The target was a MaoC-like domain-containing protein, possibly a single domain of it: MTITYDSVSVGDALPPHTSAPISRHTLALYCGASGDHNPIHVDSDFARSSGMPDVFAHGMLSMAFLAQLLTKWVPQEQIRHWGVRFTSITPVQVKVQCTGKVIEKFEADGERRVRLEITAATDKGQQTLAGDAIVALP

The starting binder was a nanobody, numbered sequentially along its chain: EVQLVESGGGLVQAGESLRLSCAASGSISSADLVGWYRQPPGKQREGVAAILPYDILYYAESVKGRFAISKANAKNTVYLQMNSLRPEDTAVYYCKVLRNYRLYWGQGTQVTVSS

Predicted complex (target, then binder):
């Protein structure tokens, strides 16, 4: 179904998105694919020696799960802007729970848009990302 | 090569505050981690707080809400503000920096919290 401007209201929630648990295998693959080779994300002995409890997700990987909330809702081409603030680490083996809410409807540049409040948290309840997005709706 | 010098330790009473500083000999703006460990008497070192890329903050559960980590990149300095101190916070506090996949730490500064 195509999401339309007239079909959404301020206060509406997006369909939530929850990741699979972040496996050590996922971190190893992301390490190679992203070029962020920091051992703190893949070597538990290194992470503990640095003062962390264990390895944790690369910051950009945690953002990618939150981006899926948006791209599952609308085509990527309709995303005009999004940004996040990091609030805590995303530990290995947690699920990332992503939610969003329509907070504003407006027009800009001849286009109808919505502003979303978006949030990621672990399945233990700790918020990891807080941010907003602007999406065009037909 | 990064050298780190901690300062600001001392003896305080429970409930008081203390601010630790850590001066780095090189730039900390590109560090993958800047933070603090502590070693309580007769115990192993434990992580206290860290600043990670994208300004992600990490705090050990025992210090959340009481301690605040910050940095001043222009001064190559890391700070730990310690509020509502408890006797169990008594430890040698070490600054740490992760840069170019290497960990650096200093000699430590003693913090003692009396009842």
């Amino acid at each position: 179904m195509t999401i339309t401007y007239d079909s959404v209201s301020v206060g509406d929630a997006l369909p939530p998105h929850t990741s699979a648990p972040i496996s050590r295998h996922t971190l190893a693959l992301y390490c190679g694919a992203s070029g962020d080779h920091n051992p703190i994300h893949v070597d538990s002995d290194f992470a503990r020696s640095s003062g962390m409890p264990d390895v944790f997700a690369h910051g950009m990987l945690s953002m990618a799960f939150l981006a899926q909330l948006l791209t599952k809702w609308v085509p990527q081409e309709q995303i005009r802007h999004w940004g996040v603030r990091f609030t805590s680490i995303t530990p290995v083996q947690v699920k990332v729970q992503c939610t969003g809410k329509v907070i504003e409807k407006f027009e800009a540049d001849g286009e109808r848009r919505v502003r979303l409040e978006i949030t990621a948290a672990t399945d233990k309840g700790q918020q990891t990302l807080a941010g907003d997005a602007i999406v065009a709706l037909p | 090569e990064v050298q780190l010098v901690e300062s600001g330790g001392g003896l305080v009473q429970a409930g008081e505050s203390l601010r630790l500083s850590c001066a780095a000999s090189g730039s900390i703006s590109s560090a993958d981690l800047v933070g603090w460990y502590r070693q309580p008497p007769g115990k192993q070192r434990e992580g206290v707080a860290a600043i990670l890329p994208y300004d992600i903050l990490y705090y050990a559960e025992s210090v959340k809400g009481r301690f605040a980590i910050s940095k001043a990149n222009a001064k190559n300095t890391v700070y730990l503000q310690m509020n509502s101190l408890r006797p169990e916070d008594t430890a040698v506090y070490y600054c740490k920096v992760l840069r170019n996949y290497r960990l650096y730490w200093g000699q430590g500064t003693q913090v003692t919290v009396s009842s």

The site spanned the target's polar Asp36–Asn38 loop, helical residues Pro39–His41, Phe46, Ser49 and Ser50, a loop bearing Met52, Pro53 and Phe56, and a patch around Gly59 and Phe86–Ile89. All structures and binding verdicts here were computed, not measured. Each variant was compared with its parent, the best design so far, and substitutions always refer to the binder.

The first variant changed tyrosine 58 to tryptophan in CDR2 and tyrosine 101 to leucine in CDR3. Tyr58 had rested on the target's Met52 and Pro53, and Tyr101 on His37, Asn38 and Pro39. It was a far poorer predicted binder. No reliable pose emerged, so contacts could not explain the loss.

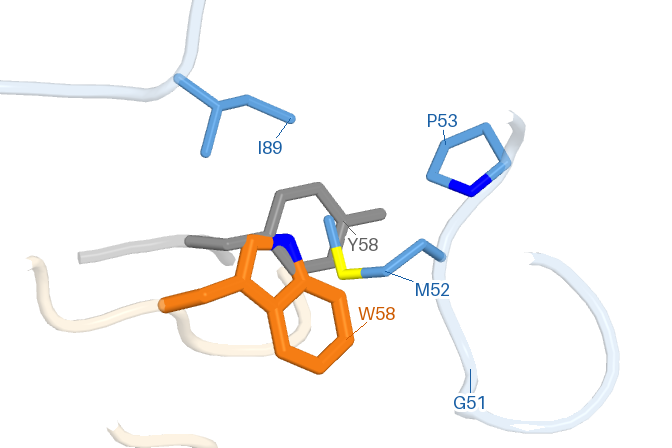
Tyrosine 58 to tryptophan near the target's Met52 and Pro53, with the old side chain gray, the new one orange and target residues blue. In every panel, a dashed line is a polar contact in that particular model; the description keeps to bonds found in a majority of the models.

The same pair was joined by leucine 98 to asparagine, at a CDR3 residue that had touched the target's Ile40 and Phe46. Again the result was a far poorer predicted binder, with no dependable placement. An amide suits such nonpolar neighbors badly, but the pair had already failed without it.

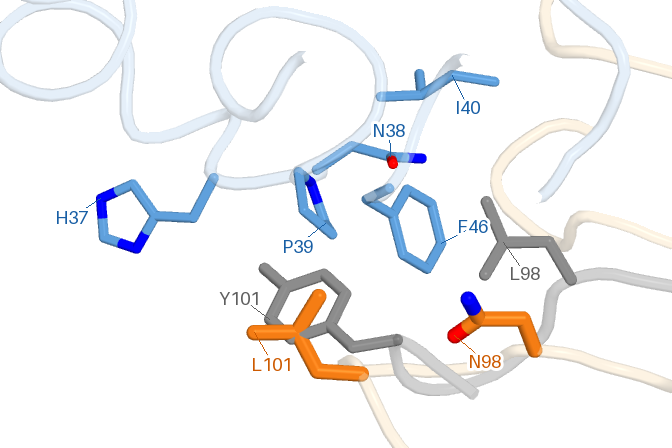
Tyrosine 101 to leucine and leucine 98 to asparagine, with the target's His37–Ile40 and Phe46.

Leucine 52 to tryptophan came with tyrosine 101 to leucine and leucine 103 to aspartate. Leu52 had met the target's Phe56, and Leu103 its Ser49 and Ser50. This made a far poorer predicted binder, whose position was uncertain. Crowding at 52 or a partly buried charge at 103 may have contributed.

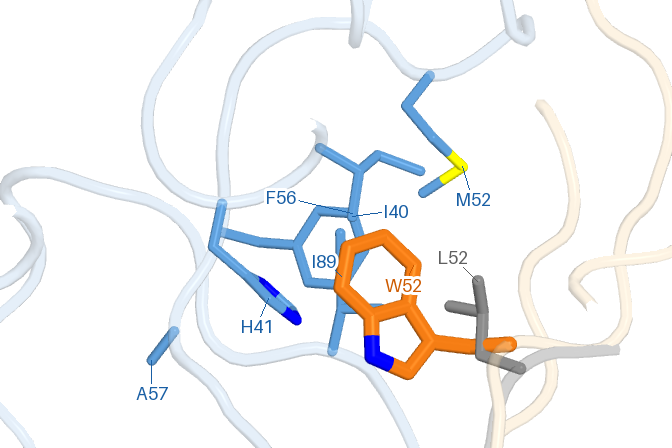
Leucine 52 to tryptophan, overlaid on the parent's pose near the target's Met52 and Phe56.

Another variant combined tyrosine 54 to histidine, tyrosine 58 to alanine and tyrosine 101 to threonine. Tyr54, in CDR2, had covered the target's Gly59, Met60 and Phe86. A far poorer predicted binder resulted, without a settled pose. Shrinking three contacting rings at once plausibly removed too much surface.

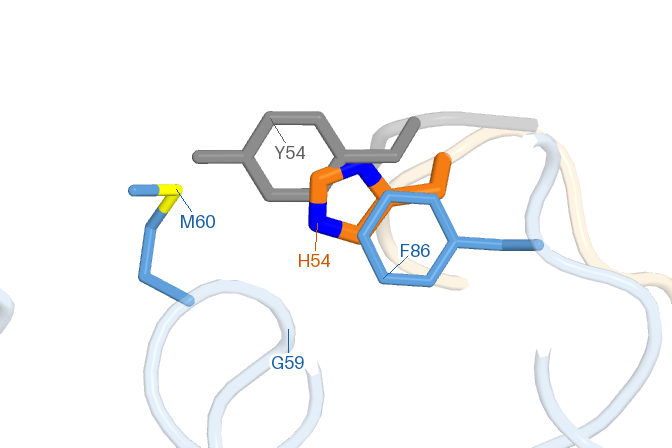
Tyrosine 54 to histidine beside the target's Gly59, Met60 and Phe86.

Leucine 52 to tyrosine and tyrosine 58 to phenylalanine altered the residues facing the target's Met52, Pro53 and Phe56. The variant was a far poorer predicted binder and could not be placed reliably. The added bulk at 52 and the missing hydroxyl at 58 could not be judged separately.

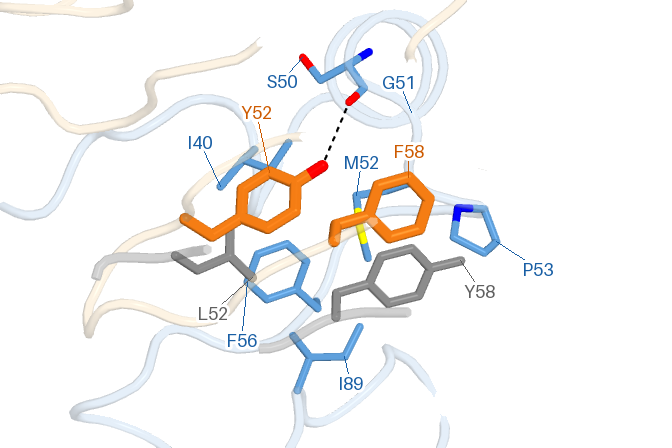
Leucine 52 to tyrosine and tyrosine 58 to phenylalanine, near the target's Met52, Pro53 and Phe56.

Tyrosine 58 to tryptophan and tyrosine 101 to leucine returned alongside lysine 96 to asparagine. Lys96, in CDR3, had leaned on the target's Ser50 and hydrogen-bonded to its backbone. This was a far better predicted binder and became the parent. Asn96 kept the hydrogen bond without the packing, Trp58 added the target's Ile89 to the tyrosine's contacts, and Leu101 touched only Asn38. Since only position 96 differed from the first variant, asparagine made the difference in this background. Perhaps it reached Ser50 without confining a long, charged side chain.

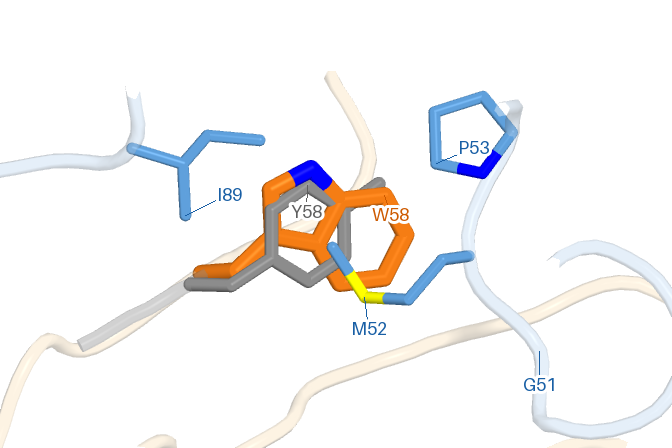
Tyrosine 58 to tryptophan beside the target's Met52, Pro53 and Ile89.

The new parent received aspartate 32 to asparagine, leucine 33 to lysine, leucine 52 to isoleucine and leucine 103 to phenylalanine. In CDR1, Asp32 had hydrogen-bonded to the target's Asn38 and Leu33 had touched Met52. Leu52 had met Phe56, and Leu103 had lain against Phe46, Ser49 and Ser50. The combination was a far poorer predicted binder, lacking a credible pose. A charge beside the target's methionine was one possible cause among several.

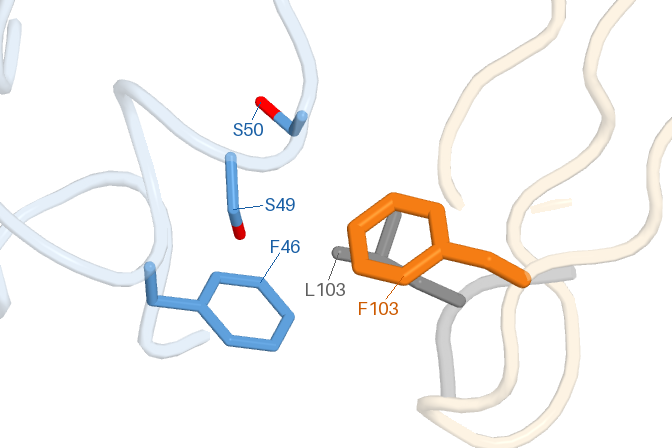
Leucine 103 to phenylalanine near the target's Phe46, Ser49 and Ser50.

Tryptophan 58 to histidine, asparagine 96 to lysine and leucine 103 to glutamine altered the contacts with the target's Met52 loop, Ser50 backbone and Phe46, respectively. They gave a far poorer predicted binder with no clear placement. Two nonpolar contact residues had become more polar, and the lysine was back; any of these could have mattered.

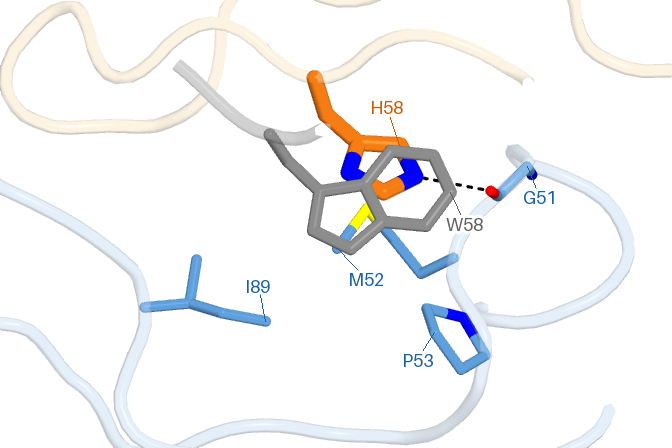
Tryptophan 58 to histidine near the target's Met52, Pro53 and Ile89.

Serine 30 to aspartate, at a CDR1 position without steady target contact, accompanied tryptophan 58 to tyrosine and asparagine 96 to lysine, which restored the starting residues opposite the target's Met52 and Ser50. This too was a far poorer predicted binder, and its pose was unresolved. The loss fitted a preference for Asn96 without isolating it.

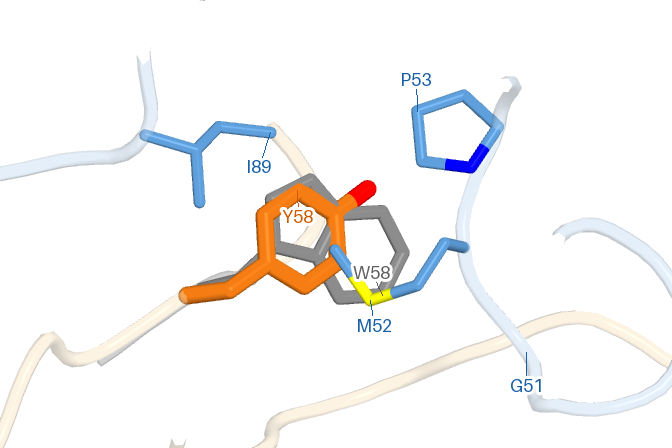
Tryptophan 58 to tyrosine near the target's Met52, Pro53 and Ile89.

Tryptophan 58 to alanine was combined with asparagine 96 to lysine, leucine 101 to threonine and leucine 103 to glutamine. The old side chains had reached the target's Met52, Ser50, Asn38 and Phe46, among others. The outcome was a far poorer predicted binder with no trustworthy pose, possibly because much nonpolar surface disappeared as the lysine returned.

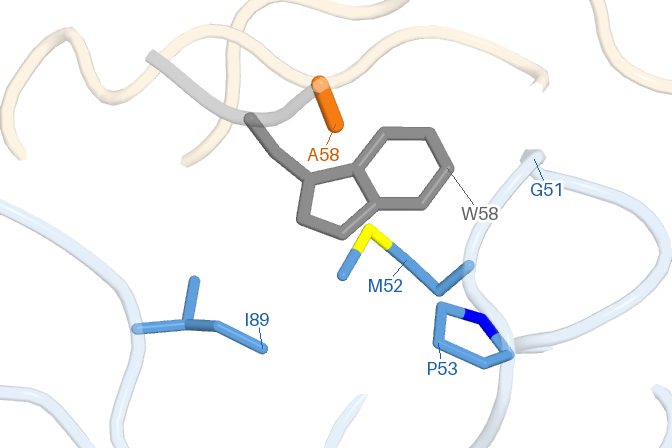
Tryptophan 58 to alanine near the target's Met52, Pro53 and Ile89.

Aspartate 32 to phenylalanine, tyrosine 54 to tryptophan and isoleucine 56 to arginine came next. Asp32 had bonded to the target's Asn38, Tyr54 had touched Met60 and Phe86, and Ile56 had touched Phe86 and Ser88. The variant was a far poorer predicted binder and found no firm position. Extra bulk and charge around the target's Phe86 may have been unwelcome.

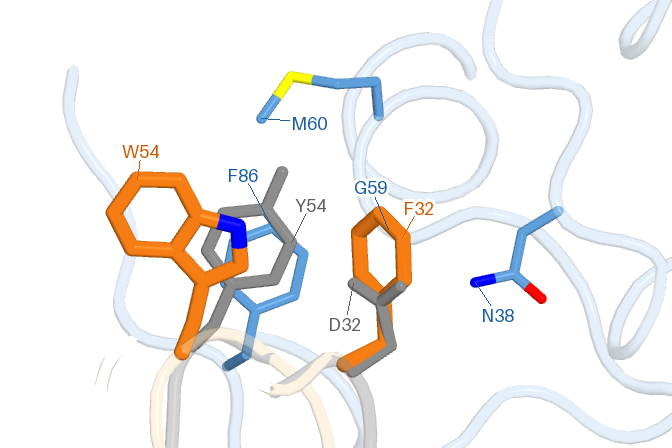
Tyrosine 54 to tryptophan and aspartate 32 to phenylalanine, overlaid on the parent's pose near the target's Asn38, Met60 and Phe86.

Aspartate 32 to glutamate lengthened the partner of the target's Asn38, while proline 53 to glutamate replaced a CDR2 residue with no steady contact. The pair made a better predicted binder and was carried forward. Glu32 only grazed Asn38, and Glu53 lay near the like charge of the target's Asp36, so neither explained the gain. Elsewhere, Leu52 gained the target's Met52 and Leu101 gained Pro39, while Leu98 lost Ile40. Removing the proline may have let the loops settle differently.

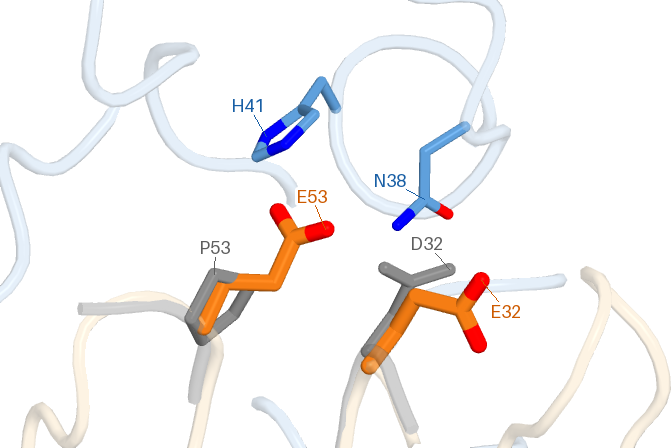
Proline 53 to glutamate and aspartate 32 to glutamate, near the target's Asn38 and His41.

Leucine 33 to asparagine and isoleucine 56 to valine changed residues lying on the target's Met52 and on Phe86 and Ser88, respectively. A far poorer predicted binder followed. Val56 kept both contacts, but Asn33 left Met52 and only brushed Asn38 and Ile40, and Leu103 lost Phe46. Glu53 gained hydrogen bonds to the target's Asn38 and His41, which apparently did not make up for the lost nonpolar packing.

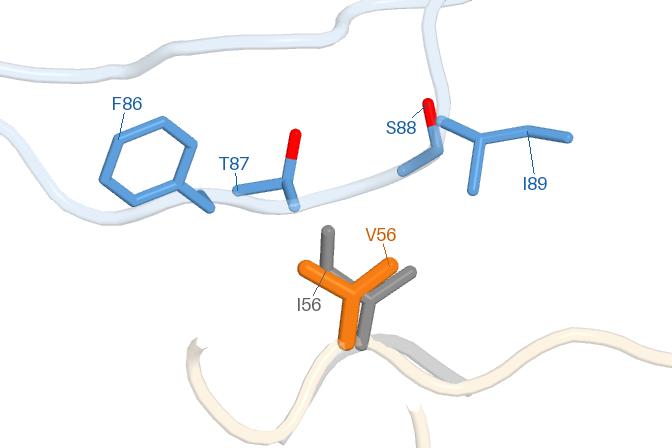
Isoleucine 56 to valine beside the target's Phe86–Ile89.

Glutamate 32 to phenylalanine, tyrosine 54 to histidine, isoleucine 56 to valine and leucine 101 to tyrosine were made together. Glu32 had grazed the target's Asn38, Tyr54 had met Gly59 and Phe86, Ile56 had met Phe86 and Ser88, and Leu101 had met Asn38 and Pro39. This variant was a better predicted binder and became the parent.

Phe32 nestled against the target's Ile40, His41 and Phe56, while Tyr101 covered His37–Pro39 and hydrogen-bonded to the His37 backbone. His54 kept Phe86, Val56 added Thr87, Leu98 regained Ile40, and Glu53 no longer sat close to Asp36. The rings at 32 and 101 probably helped by covering more surface, though neither was tested alone and Phe32 had also appeared in a losing combination.

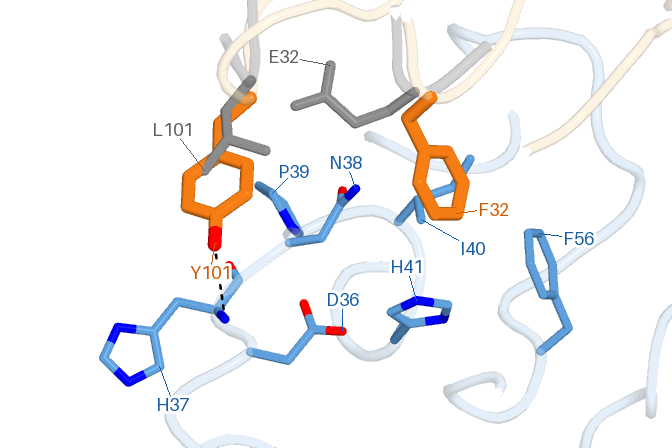
Leucine 101 to tyrosine and glutamate 32 to phenylalanine, with the target's Asp36–His41 and Phe56.

Histidine 54 to tyrosine, opposite the target's Phe86, was paired with aspartate 55 to glycine, which had no steady contact. The variant was about equal as a predicted binder, and the parent stayed. Tyr54 also touched Phe86 and Gly55 made no lasting contact, while Leu52 lost Phe56. Either ring seemed adequate at 54.

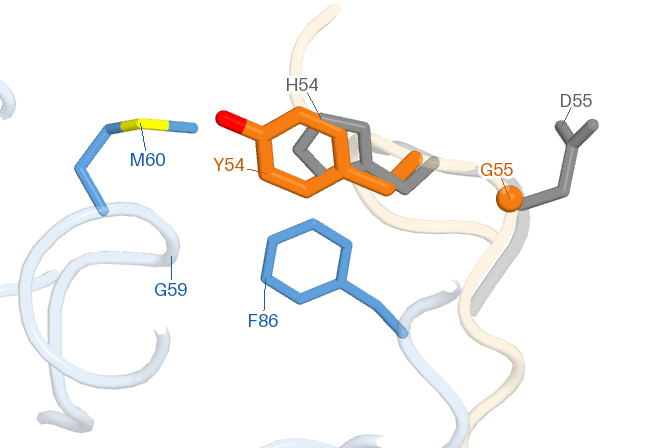
Histidine 54 to tyrosine and aspartate 55 to glycine, near the target's Gly59, Met60 and Phe86.

Phenylalanine 32 to lysine came with leucine 52 to phenylalanine, valine 56 to isoleucine and tyrosine 101 to histidine. The old residues had touched, in order, the target's Ile40, His41 and Phe56; Met52 and Phe56; Phe86–Ser88; and His37–Pro39. It was a far poorer predicted binder. Lys32 formed a salt bridge with the target's Asp36 and a hydrogen bond to His41, and Phe52 and Ile56 reached Ile89. However, position 32 lost Phe56, His101 lacked the backbone bond, Leu33 lost Met52, and Leu103 lost Phe46 and Ser49. Those losses likely outweighed the new contacts.

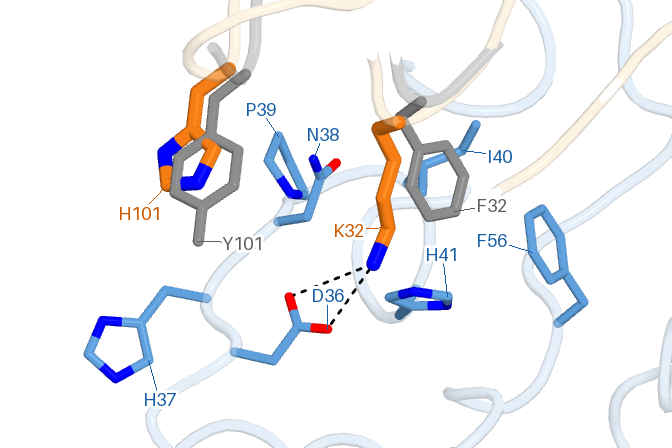
Tyrosine 101 to histidine and phenylalanine 32 to lysine, with the target's Asp36–His41 and Phe56.

The best design carried Phe32, Glu53, His54, Val56, Trp58 and Asn96, with Tyr101 restored. It was a far better predicted binder than the start, with a confidently modelled interface: EVQLVESGGGLVQAGESLRLSCAASGSISSAFLVGWYRQPPGKQREGVAAILEHDVLWYAESVKGRFAISKANAKNTVYLQMNSLRPEDTAVYYCNVLRNYRLYWGQGTQVTVSS

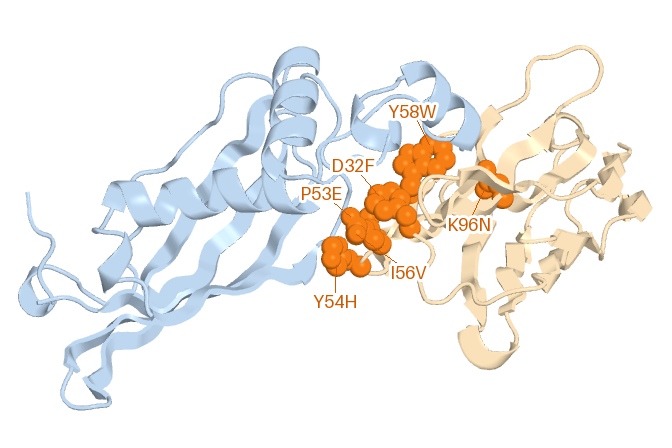
The final complex, with the target pale blue, the binder pale orange and side chains differing from the start as orange spheres.

For this target, the predictions favored broad nonpolar packing secured by two hydrogen bonds to its backbone, from Asn96 to Ser50 and from Tyr101 to His37. Only the asparagine had support from a single-residue comparison. The favored binder set Phe32 against the target's Ile40, His41 and Phe56, placed Leu33, Leu52 and Trp58 around Met52, and laid Leu98 and Leu103 on Phe46. Facing Phe86, it accepted histidine or tyrosine at 54 and a branched aliphatic residue at 56.

Choices to avoid, judged mostly from combined substitutions, were a return to lysine at 96, aromatic rings at 52, small residues at 58, and polar or charged replacements at 33, 56 and 103. Added hydrogen bonds or a salt bridge did not rescue predicted binding when the packing on the target's Met52 and Phe46 loosened.